# Substitutions in a minibinder against a TIGR00725 family protein

The target was a TIGR00725 family protein with the sequence: MRVSVIGGSSVPAETAAVAEELGERLANRGHTVVCGGLGGVMAAVCRGAANAGGETIGVLPTGRCEDANPHVTTPIATGMGHARNALVVMNGDAAIAVDGSHGTLSEIGMALAHGRAVAGLDTHDIEGVEAVASPARAIDHVENAV

The starting design was a 72-residue minibinder: SVKEEIAQKLEDAQKASGGDPEKIKDGFLKVFSEYPKAEYLSDPLEALIEVFEKSNLPAQLVVDIVIEYMKQ

Predicted starting complex, target first:
């Protein structure tokens, strides 16, 4: 399945490690990562997934595919800025939010508005988001909801 | 900029609300009705997050507003 991964563009090393493990586990289960294609959570999840041989789709805010982090396997330029996050959500079967950055709230709202199942790793306490303690449980939740 | 214009309108609506979350939500959605999702999606949402950061609004309120805007 395609899993939209939502998270901050600049995050502590601990959060990046969680996102990297998530990416690795998604790839090992045969899932594709869909994300905004930039830094922080997006780069870490793409790194984990690509290193495990998985596909990573980066939906970029700019008109330039080369702006993607180096671990995106399929960059898609949009030129839509922040609005491209709607495409990140629409092109996933479910979503996993990582980190409690303020920008993550907008993406959570988009996912919920599109009726997506959302698992949350160290993110905001939001109605409709299933708070989980680990990447493995985040993946179990979204697999069971699809 | 359009984002700055929207942010100012959101701040004004927040002040008019007297801090009431229901009035904040209604006021923000009224501002967003001037900026249809089909034309402006990025600027209203970026302005919302900017105001959220400055005003320490409840996270659930922000998500609720985004959900309503996306349903337009």
């Amino acid at each position: 399945m395609r899993v939209s991964v939502i998270g901050g563009s600049s995050v502590p090393a601990e959060t990046a490690a969680v996102a990297e493990e998530l990416g690795e586990r998604l790839a090992n289960r045969g899932h594709t990562v869909v994300c905004g294609g930039l830094g922080g959570v997006m780069a870490a999840v793409c790194r984990g997934a690509a290193n495990a041989g998985g596909e990573t789709i980066g939906v970029l805010p700019t008109g330039r595919c080369e702006d993607a982090n180096p671990h995106v396997t399929t960059p898609i330029a949009t030129g839509m800025g922040h609005a491209r996050n709607a495409l990140v959500v629409m092109n996933g079967d479910a979503a996993i939010a990582v980190d409690g950055s303020h920008g993550t709230l907008s993406e959570i709202g988009m996912a919920l508005a599109h009726g997506r199942a959302v698992a949350g790793l160290d993110t905001h306490d939001i109605e409709g988001v299933e708070a989980v303690a680990s990447p493995a449980r985040a993946i179990d939740h979204v697999e069971n909801a699809v | 900029s359009v984002k700055e214009e929207i942010a100012q309108k959101l701040e004004d609506a927040q002040k008019a609300s007297g801090g009431d979350p229901e009035k904040i939500k209604d006021g923000f959605l009224k501002v967003f009705s001037e900026y249809p999702k089909a034309e402006y999606l990025s600027d209203p949402l970026e302005a919302l997050i900017e105001v959220f950061e400055k005003s320490n609004l409840p996270a659930q309120l922000v998500v609720d507003i985004v959900i309503e805007y996306m349903k337009q």

Nothing was measured in the laboratory, and all structures and effects on binding are computational predictions.

## Round 1: F52I/V62Y

F52I/V62Y was predicted to weaken binding relative to the starting design. In binder helix 3, F52 had rested against target H102 and L105, whereas isoleucine found no stable partner. On helix 4, Y62 kept target L105 and added S106, but binder V63 lost target L105 and binder I67 lost target G109. Either the missing ring at 52 or crowding by the new ring at 62 could have been responsible.

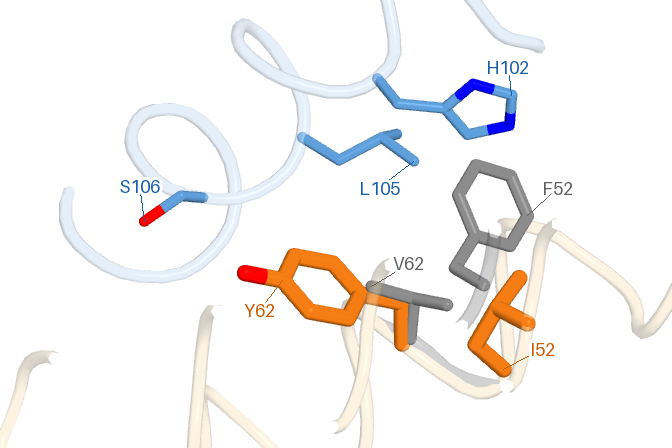
F52I/V62Y beside target H102, L105 and S106, with old side chains in gray, new ones in orange and target residues in blue. Each close-up shows one of several predicted models, with close polar atoms joined by dashes; the text follows the consensus of the predictions, so the two can differ.

## Round 2: A59Y/Q60E

With A59Y/Q60E, the modelled interaction became far weaker than that of the start. Binder A59 had sat against target L105 and H124, while binder Q60 hydrogen-bonded to the backbone of target E127. The variant could not be placed reliably on the target. Tyrosine may have been too bulky, or glutamate may have been repelled by the acidic loop carrying target D125 and E127.

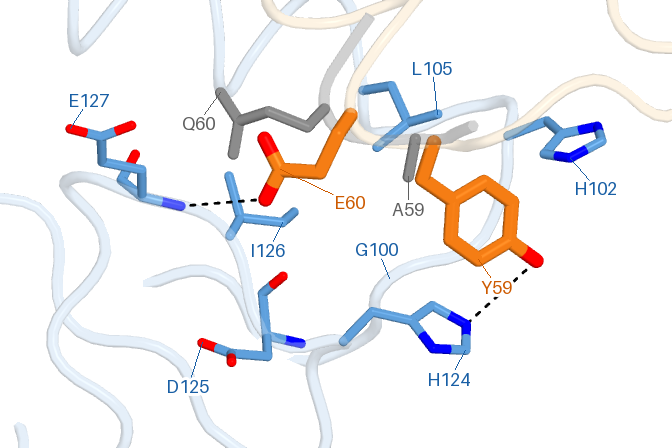
A59Y/Q60E with target L105 and the loop from H124 to E127.

## Round 3: I67L

Computed binding went down when I67L was made in the starting design. The isoleucine on binder helix 4 had lain against target G109 and L112; leucine touched target A113 instead. Since these side chains have the same size and similar hydrophobicity, the result suggests that the position of the branch mattered for fitting against this target helix.

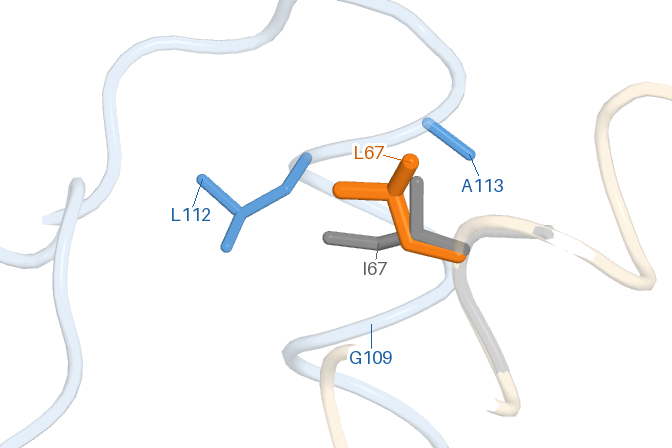
I67L next to target G109, L112 and A113.

## Round 4: I67Q/M70L

I67Q/M70L also weakened the modelled interaction, leaving the start as the running best. Binder Q67 still met target G109 and L112, and binder L70 retained methionine's partners, target M110 and A113. Nearby, binder V63 lost target L105. Placing a polar amide against a nonpolar surface was a plausible cost, but it could not be separated from the loss of methionine's flexibility.

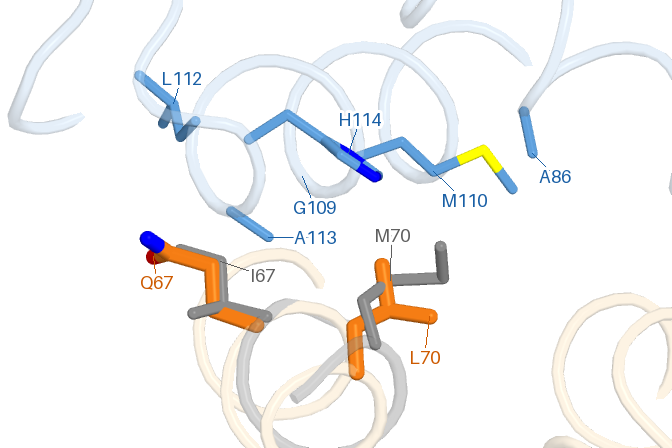
I67Q/M70L with target G109, M110, L112 and A113.

## Round 5: A59R

A59R was predicted to strengthen binding, and this variant became the running best. Arginine preserved alanine's packing against target L105 and H124 and added a hydrogen bond to H124. Farther along helix 4, binder I67 gained target A113. Arginine probably suited this site because its aliphatic stem could pack while its polar tip engaged the histidine.

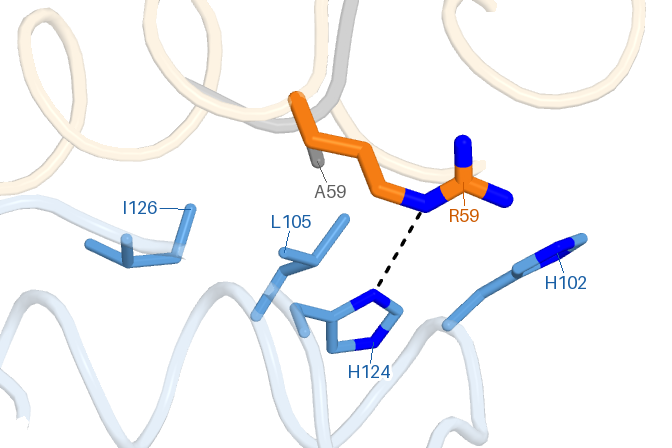
A59R among target H102, L105, H124 and I126.

## Round 6: L41E/V66L

Adding L41E/V66L to the A59R design sent computed binding sharply down. Binder L41 had contacted target A83, and binder V66 had fitted against target S106 and G109. No dependable bound arrangement emerged for the variant. A charge beside alanine, or a longer side chain where the helices approached closely, might each have been disruptive.

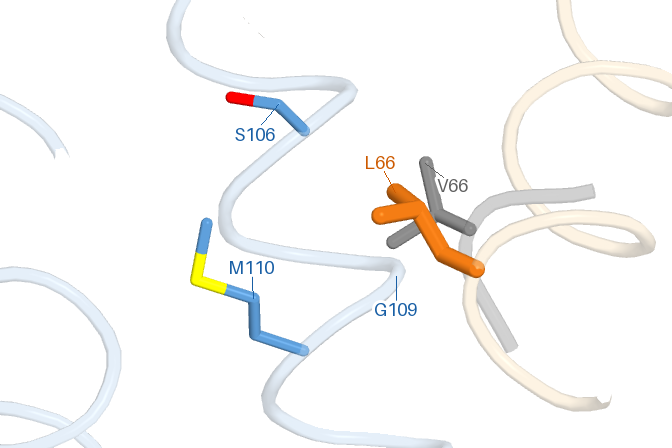
V66L facing target S106, G109 and M110.

## Round 7: Q60E/V66A

Q60E/V66A made the modelled interaction much weaker than in the running best. Binder Q60 had packed against target E127 and bonded to its backbone, while binder V66 covered target S106 and G109; the new complex was too uncertain to assign contacts. Glutamate lacks glutamine's side-chain hydrogen-bond donor, and alanine fills less space than valine, so either substitution could have contributed.

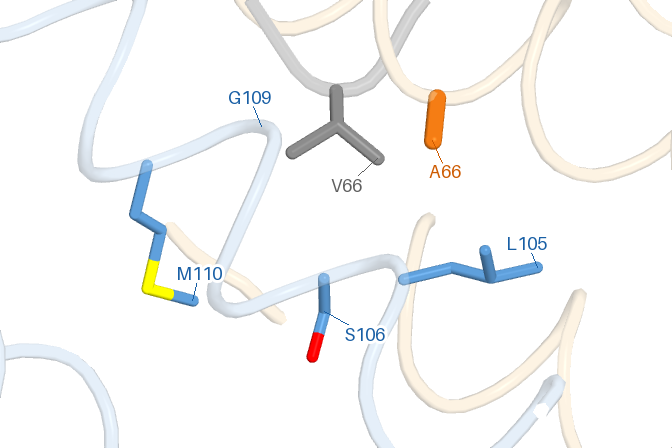
V66A with target L105, S106, G109 and M110.

## Round 8: R59D/Q60N

R59D/Q60N was predicted to weaken binding greatly compared with the A59R design. Aspartate maintained the packing against target L105 and H124, and even a hydrogen bond to H124. The shorter N60, however, only grazed target D125, I126 and E127, giving up the backbone bond, and binder E53 lost its hydrogen bond to target H102. Reduced reach at 60 and negative charge near an acidic loop were both plausible causes.

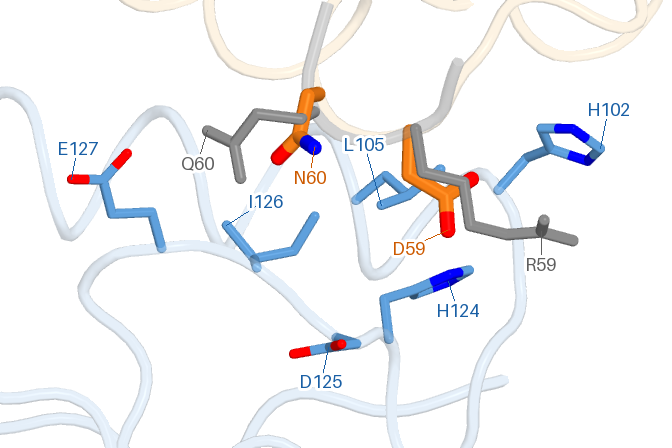
R59D/Q60N alongside target L105, H124, D125, I126 and E127.

## Round 9: I49V

On the A59R background, I49V lowered computed binding. Isoleucine in binder helix 3 had spanned target H102 and S106, but valine, one carbon smaller, reached only H102. Binder V66 also lost target S106, suggesting that packing around this serine had loosened in this setting.

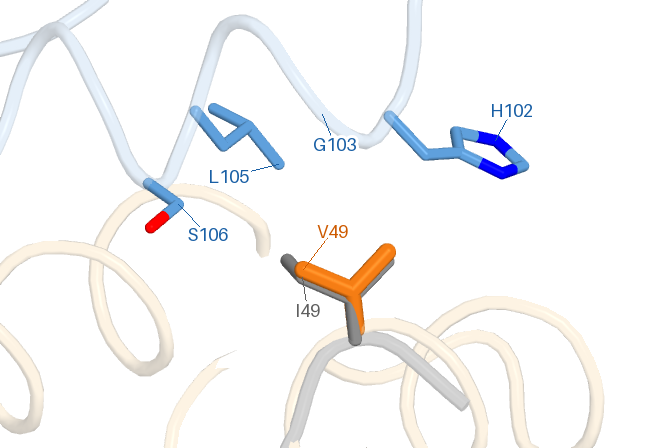
I49V near target H102, G103, L105 and S106.

## Round 10: V66Y/I67H

The modelled interaction got far weaker when V66Y/I67H was introduced into the running best. Binder V66 and I67 had together covered target S106, G109, L112 and A113, and their replacements yielded no trustworthy placement. Glycine and alanine let a neighbouring helix come very close, so there may have been little room for larger, more polar rings.

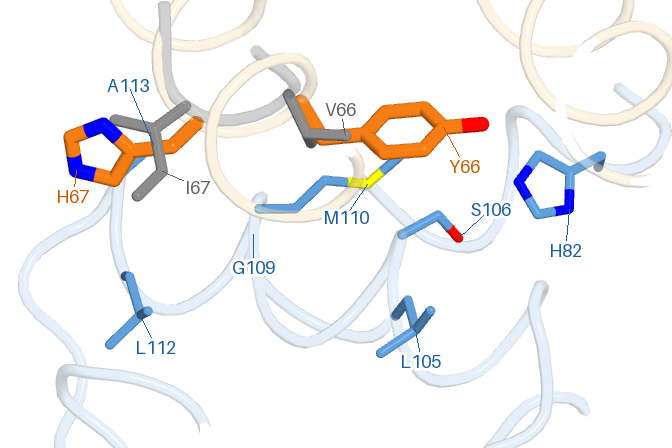
V66Y/I67H with target S106, G109, L112 and A113.

## Round 11: L41W/R59T

Computed binding fell below that of the A59R design with L41W/R59T. Tryptophan at binder position 41 exchanged target A83 for M80. Threonine at 59 stayed against target L105 and H124 without arginine's hydrogen bond, and binder V66 lost target S106. The shifted packing and the missing bond could both have played a part.

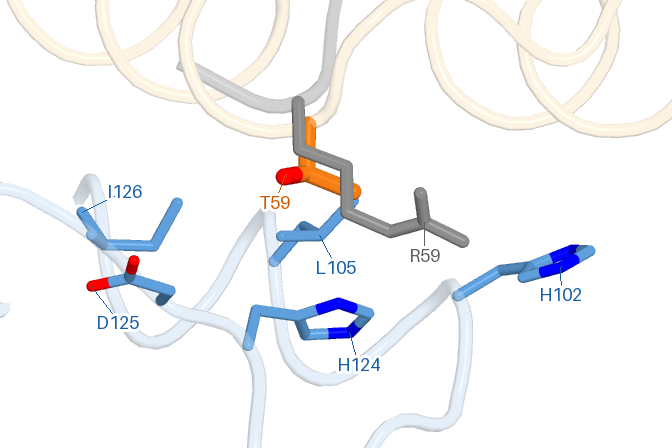
R59T beside target L105, H124 and I126.

## Round 12: R59L

R59L alone was predicted to weaken binding by a large margin. Leucine still touched target L105 and H124, but its side chain could not form the bond to H124. The effects extended to helix 3, where binder L41 lost target A83, I49 lost target H102, and E53 lost its hydrogen bond to that histidine. Hydrophobic contact at 59 was apparently insufficient by itself to preserve the wider interface.

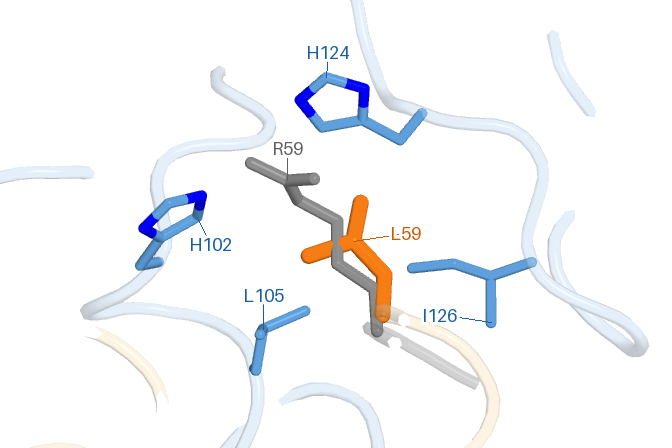
R59L with target H102, L105, H124 and I126.

## Round 13: L41F/E53Q

L41F/E53Q gave a weaker modelled interaction than the running best, still the A59R design. Phenylalanine retained leucine's contact with target A83 and extended to A86. Glutamine, like the glutamate before it, packed against and hydrogen-bonded to target H102. The contacts therefore did not explain the decline.

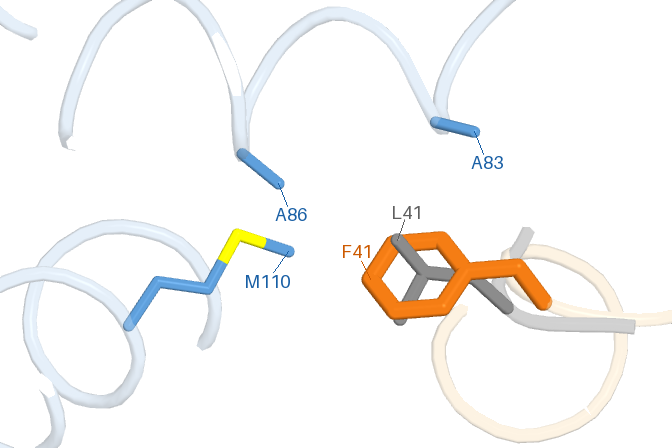
L41F near target A83, A86 and M110.

## Round 14: S42Q/E46T

S42Q/E46T left computed binding essentially unchanged and was not carried forward. Binder position 42 switched from target A83 to H82, while threonine at 46 lost glutamate's contact with target H82. These helix 3 positions may have been tolerant, or the new contact may have offset the lost one.

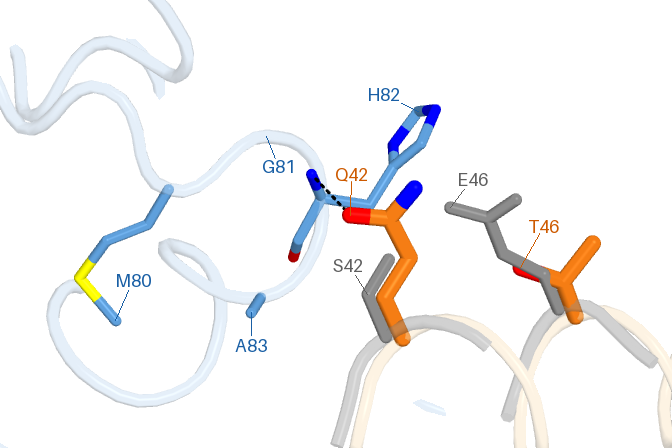
S42Q/E46T opposite target M80, G81, H82 and A83.

## Round 15: S42G/I49V

With S42G/I49V, the modelled interaction stayed about level, and the A59R design remained the running best. Serine had packed against target A83, whereas glycine only brushed H82 and A83. Binder V49 kept target H102 and traded S106 for G103, and binder V66 again lost target S106. The cost of I49V alone was not apparent here, perhaps because the helix settled differently.

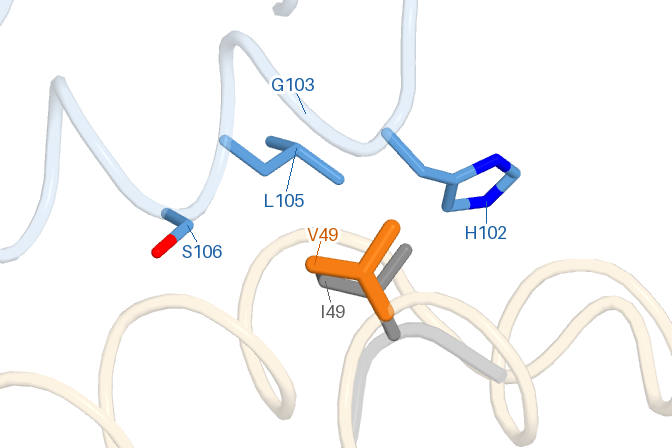
I49V with target H102, G103, L105 and S106.

## Round 16: R59P/V62L

Computed binding went up with R59P/V62L, which became the new running best. Proline held target L105 and H124 without the hydrogen bond. Where binder V62 had touched only target L105, leucine also reached H102 and S106. Binder S42 gained a bond to the backbone of target H82, and binder L45 and I49 gained packing against that residue. Meanwhile, binder F52 lost target L105, E53 its bond to target H102, and I67 its contact with target A113.

Leucine may have filled the interface more fully, and proline's compact ring may have steadied the early part of helix 4. Neither substitution was tested alone.

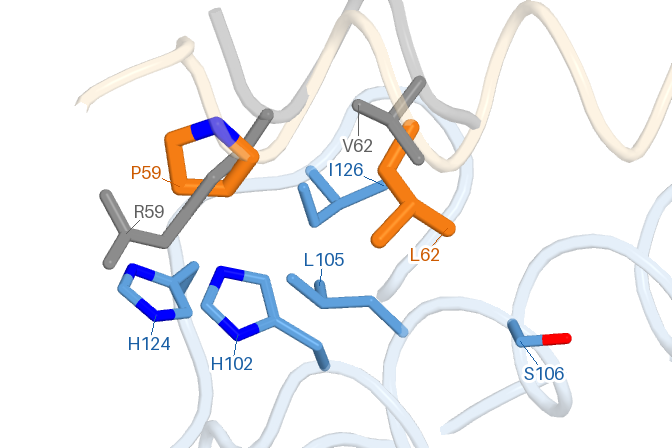
R59P/V62L among target H102, L105, S106 and H124.

## Round 17: P21L/I49V

P21L/I49V was predicted to strengthen binding further, and both substitutions joined P59 and L62 in the running best. Position 21, in binder helix 2, had no persistent target contact as either residue. Binder V49 kept target H102, gave up H82 and S106, and gained G103. These contacts offered no clear explanation. Leucine may have stabilised helix 2, or binder L62, now contacting target S106, may have made a smaller residue at 49 acceptable.

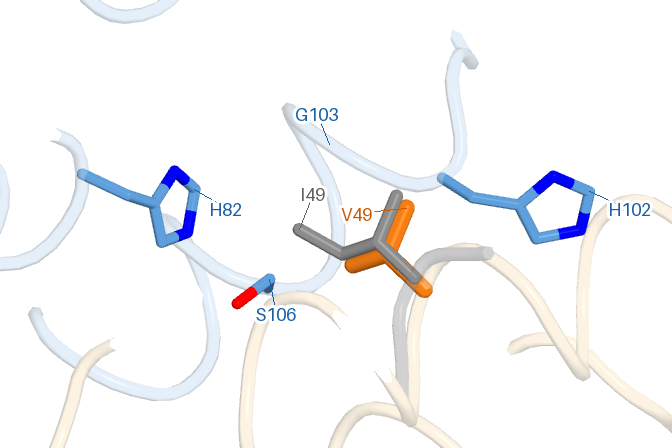
I49V beside target H82, H102, G103 and S106.

## Round 18: V63M/I67L

V63M/I67L made the modelled interaction far weaker and was not retained. Methionine kept valine's partners, target L105 and I126, and added I108 and G109. Binder L67 kept target G109 but exchanged L112 for A113. Binder S42 gained packing against target H82 while losing its backbone bond to target A83; binder P59 lost target L105, and V66 lost target S106. I67L had already been unfavourable alone, and the longer methionine may have displaced its neighbours as well.

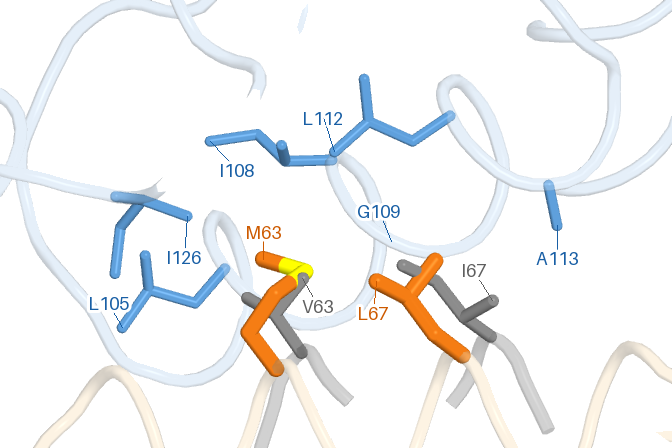
V63M/I67L with target L105, I108, G109, L112, A113 and I126.

## The resulting design and what the predictions favour

The best design overall came from round 17 and had the sequence: SVKEEIAQKLEDAQKASGGDLEKIKDGFLKVFSEYPKAEYLSDPLEALVEVFEKSNLPPQLLVDIVIEYMKQ

It differed from the start by P21L/I49V/A59P/V62L. Its computed binding was far stronger, and its interface was predicted with confidence.

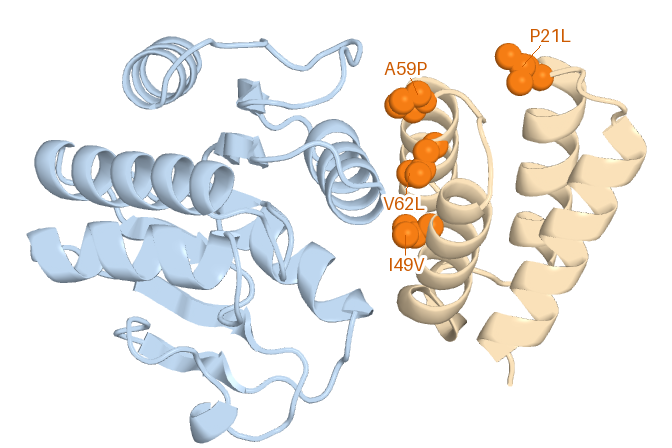
The whole final complex, with the target in pale blue, the binder in pale orange and the side chains that differ from the start as orange spheres.

The predictions favoured closely fitted nonpolar side chains on binder helix 4, facing the target helix from H102 to A113. Binder L62 covered target H102, L105 and S106, and V63 bridged target L105 and I126. The β-branched V66 and I67 of the binder lay around target G109, with M70 against target M110 and A113. Every variant altering 63, 66, 67 or 70 lowered computed binding, although only I67L was tested singly.

At the target's H124 to E127 loop, the models preferred binder Q60, whose amide could reach the backbone, and at 59 either arginine or, together with L62, proline. On binder helix 3, they favoured L41 against target A83, and the aromatic F52 and acidic E53 against target H102. Binder positions 42 and 46 appeared more tolerant, while the choice of isoleucine or valine at 49 depended on the accompanying substitutions.

The predictions argued against leucine at binder positions 59 and 67. Less directly, through paired substitutions, they disfavoured acidic residues at 59 or 60, large rings at 41, 62, 66 or 67, and a change of size at 66. Additional contacts alone did not ensure a stronger modelled interaction; side-chain shape and fit with neighbouring residues appeared to matter more.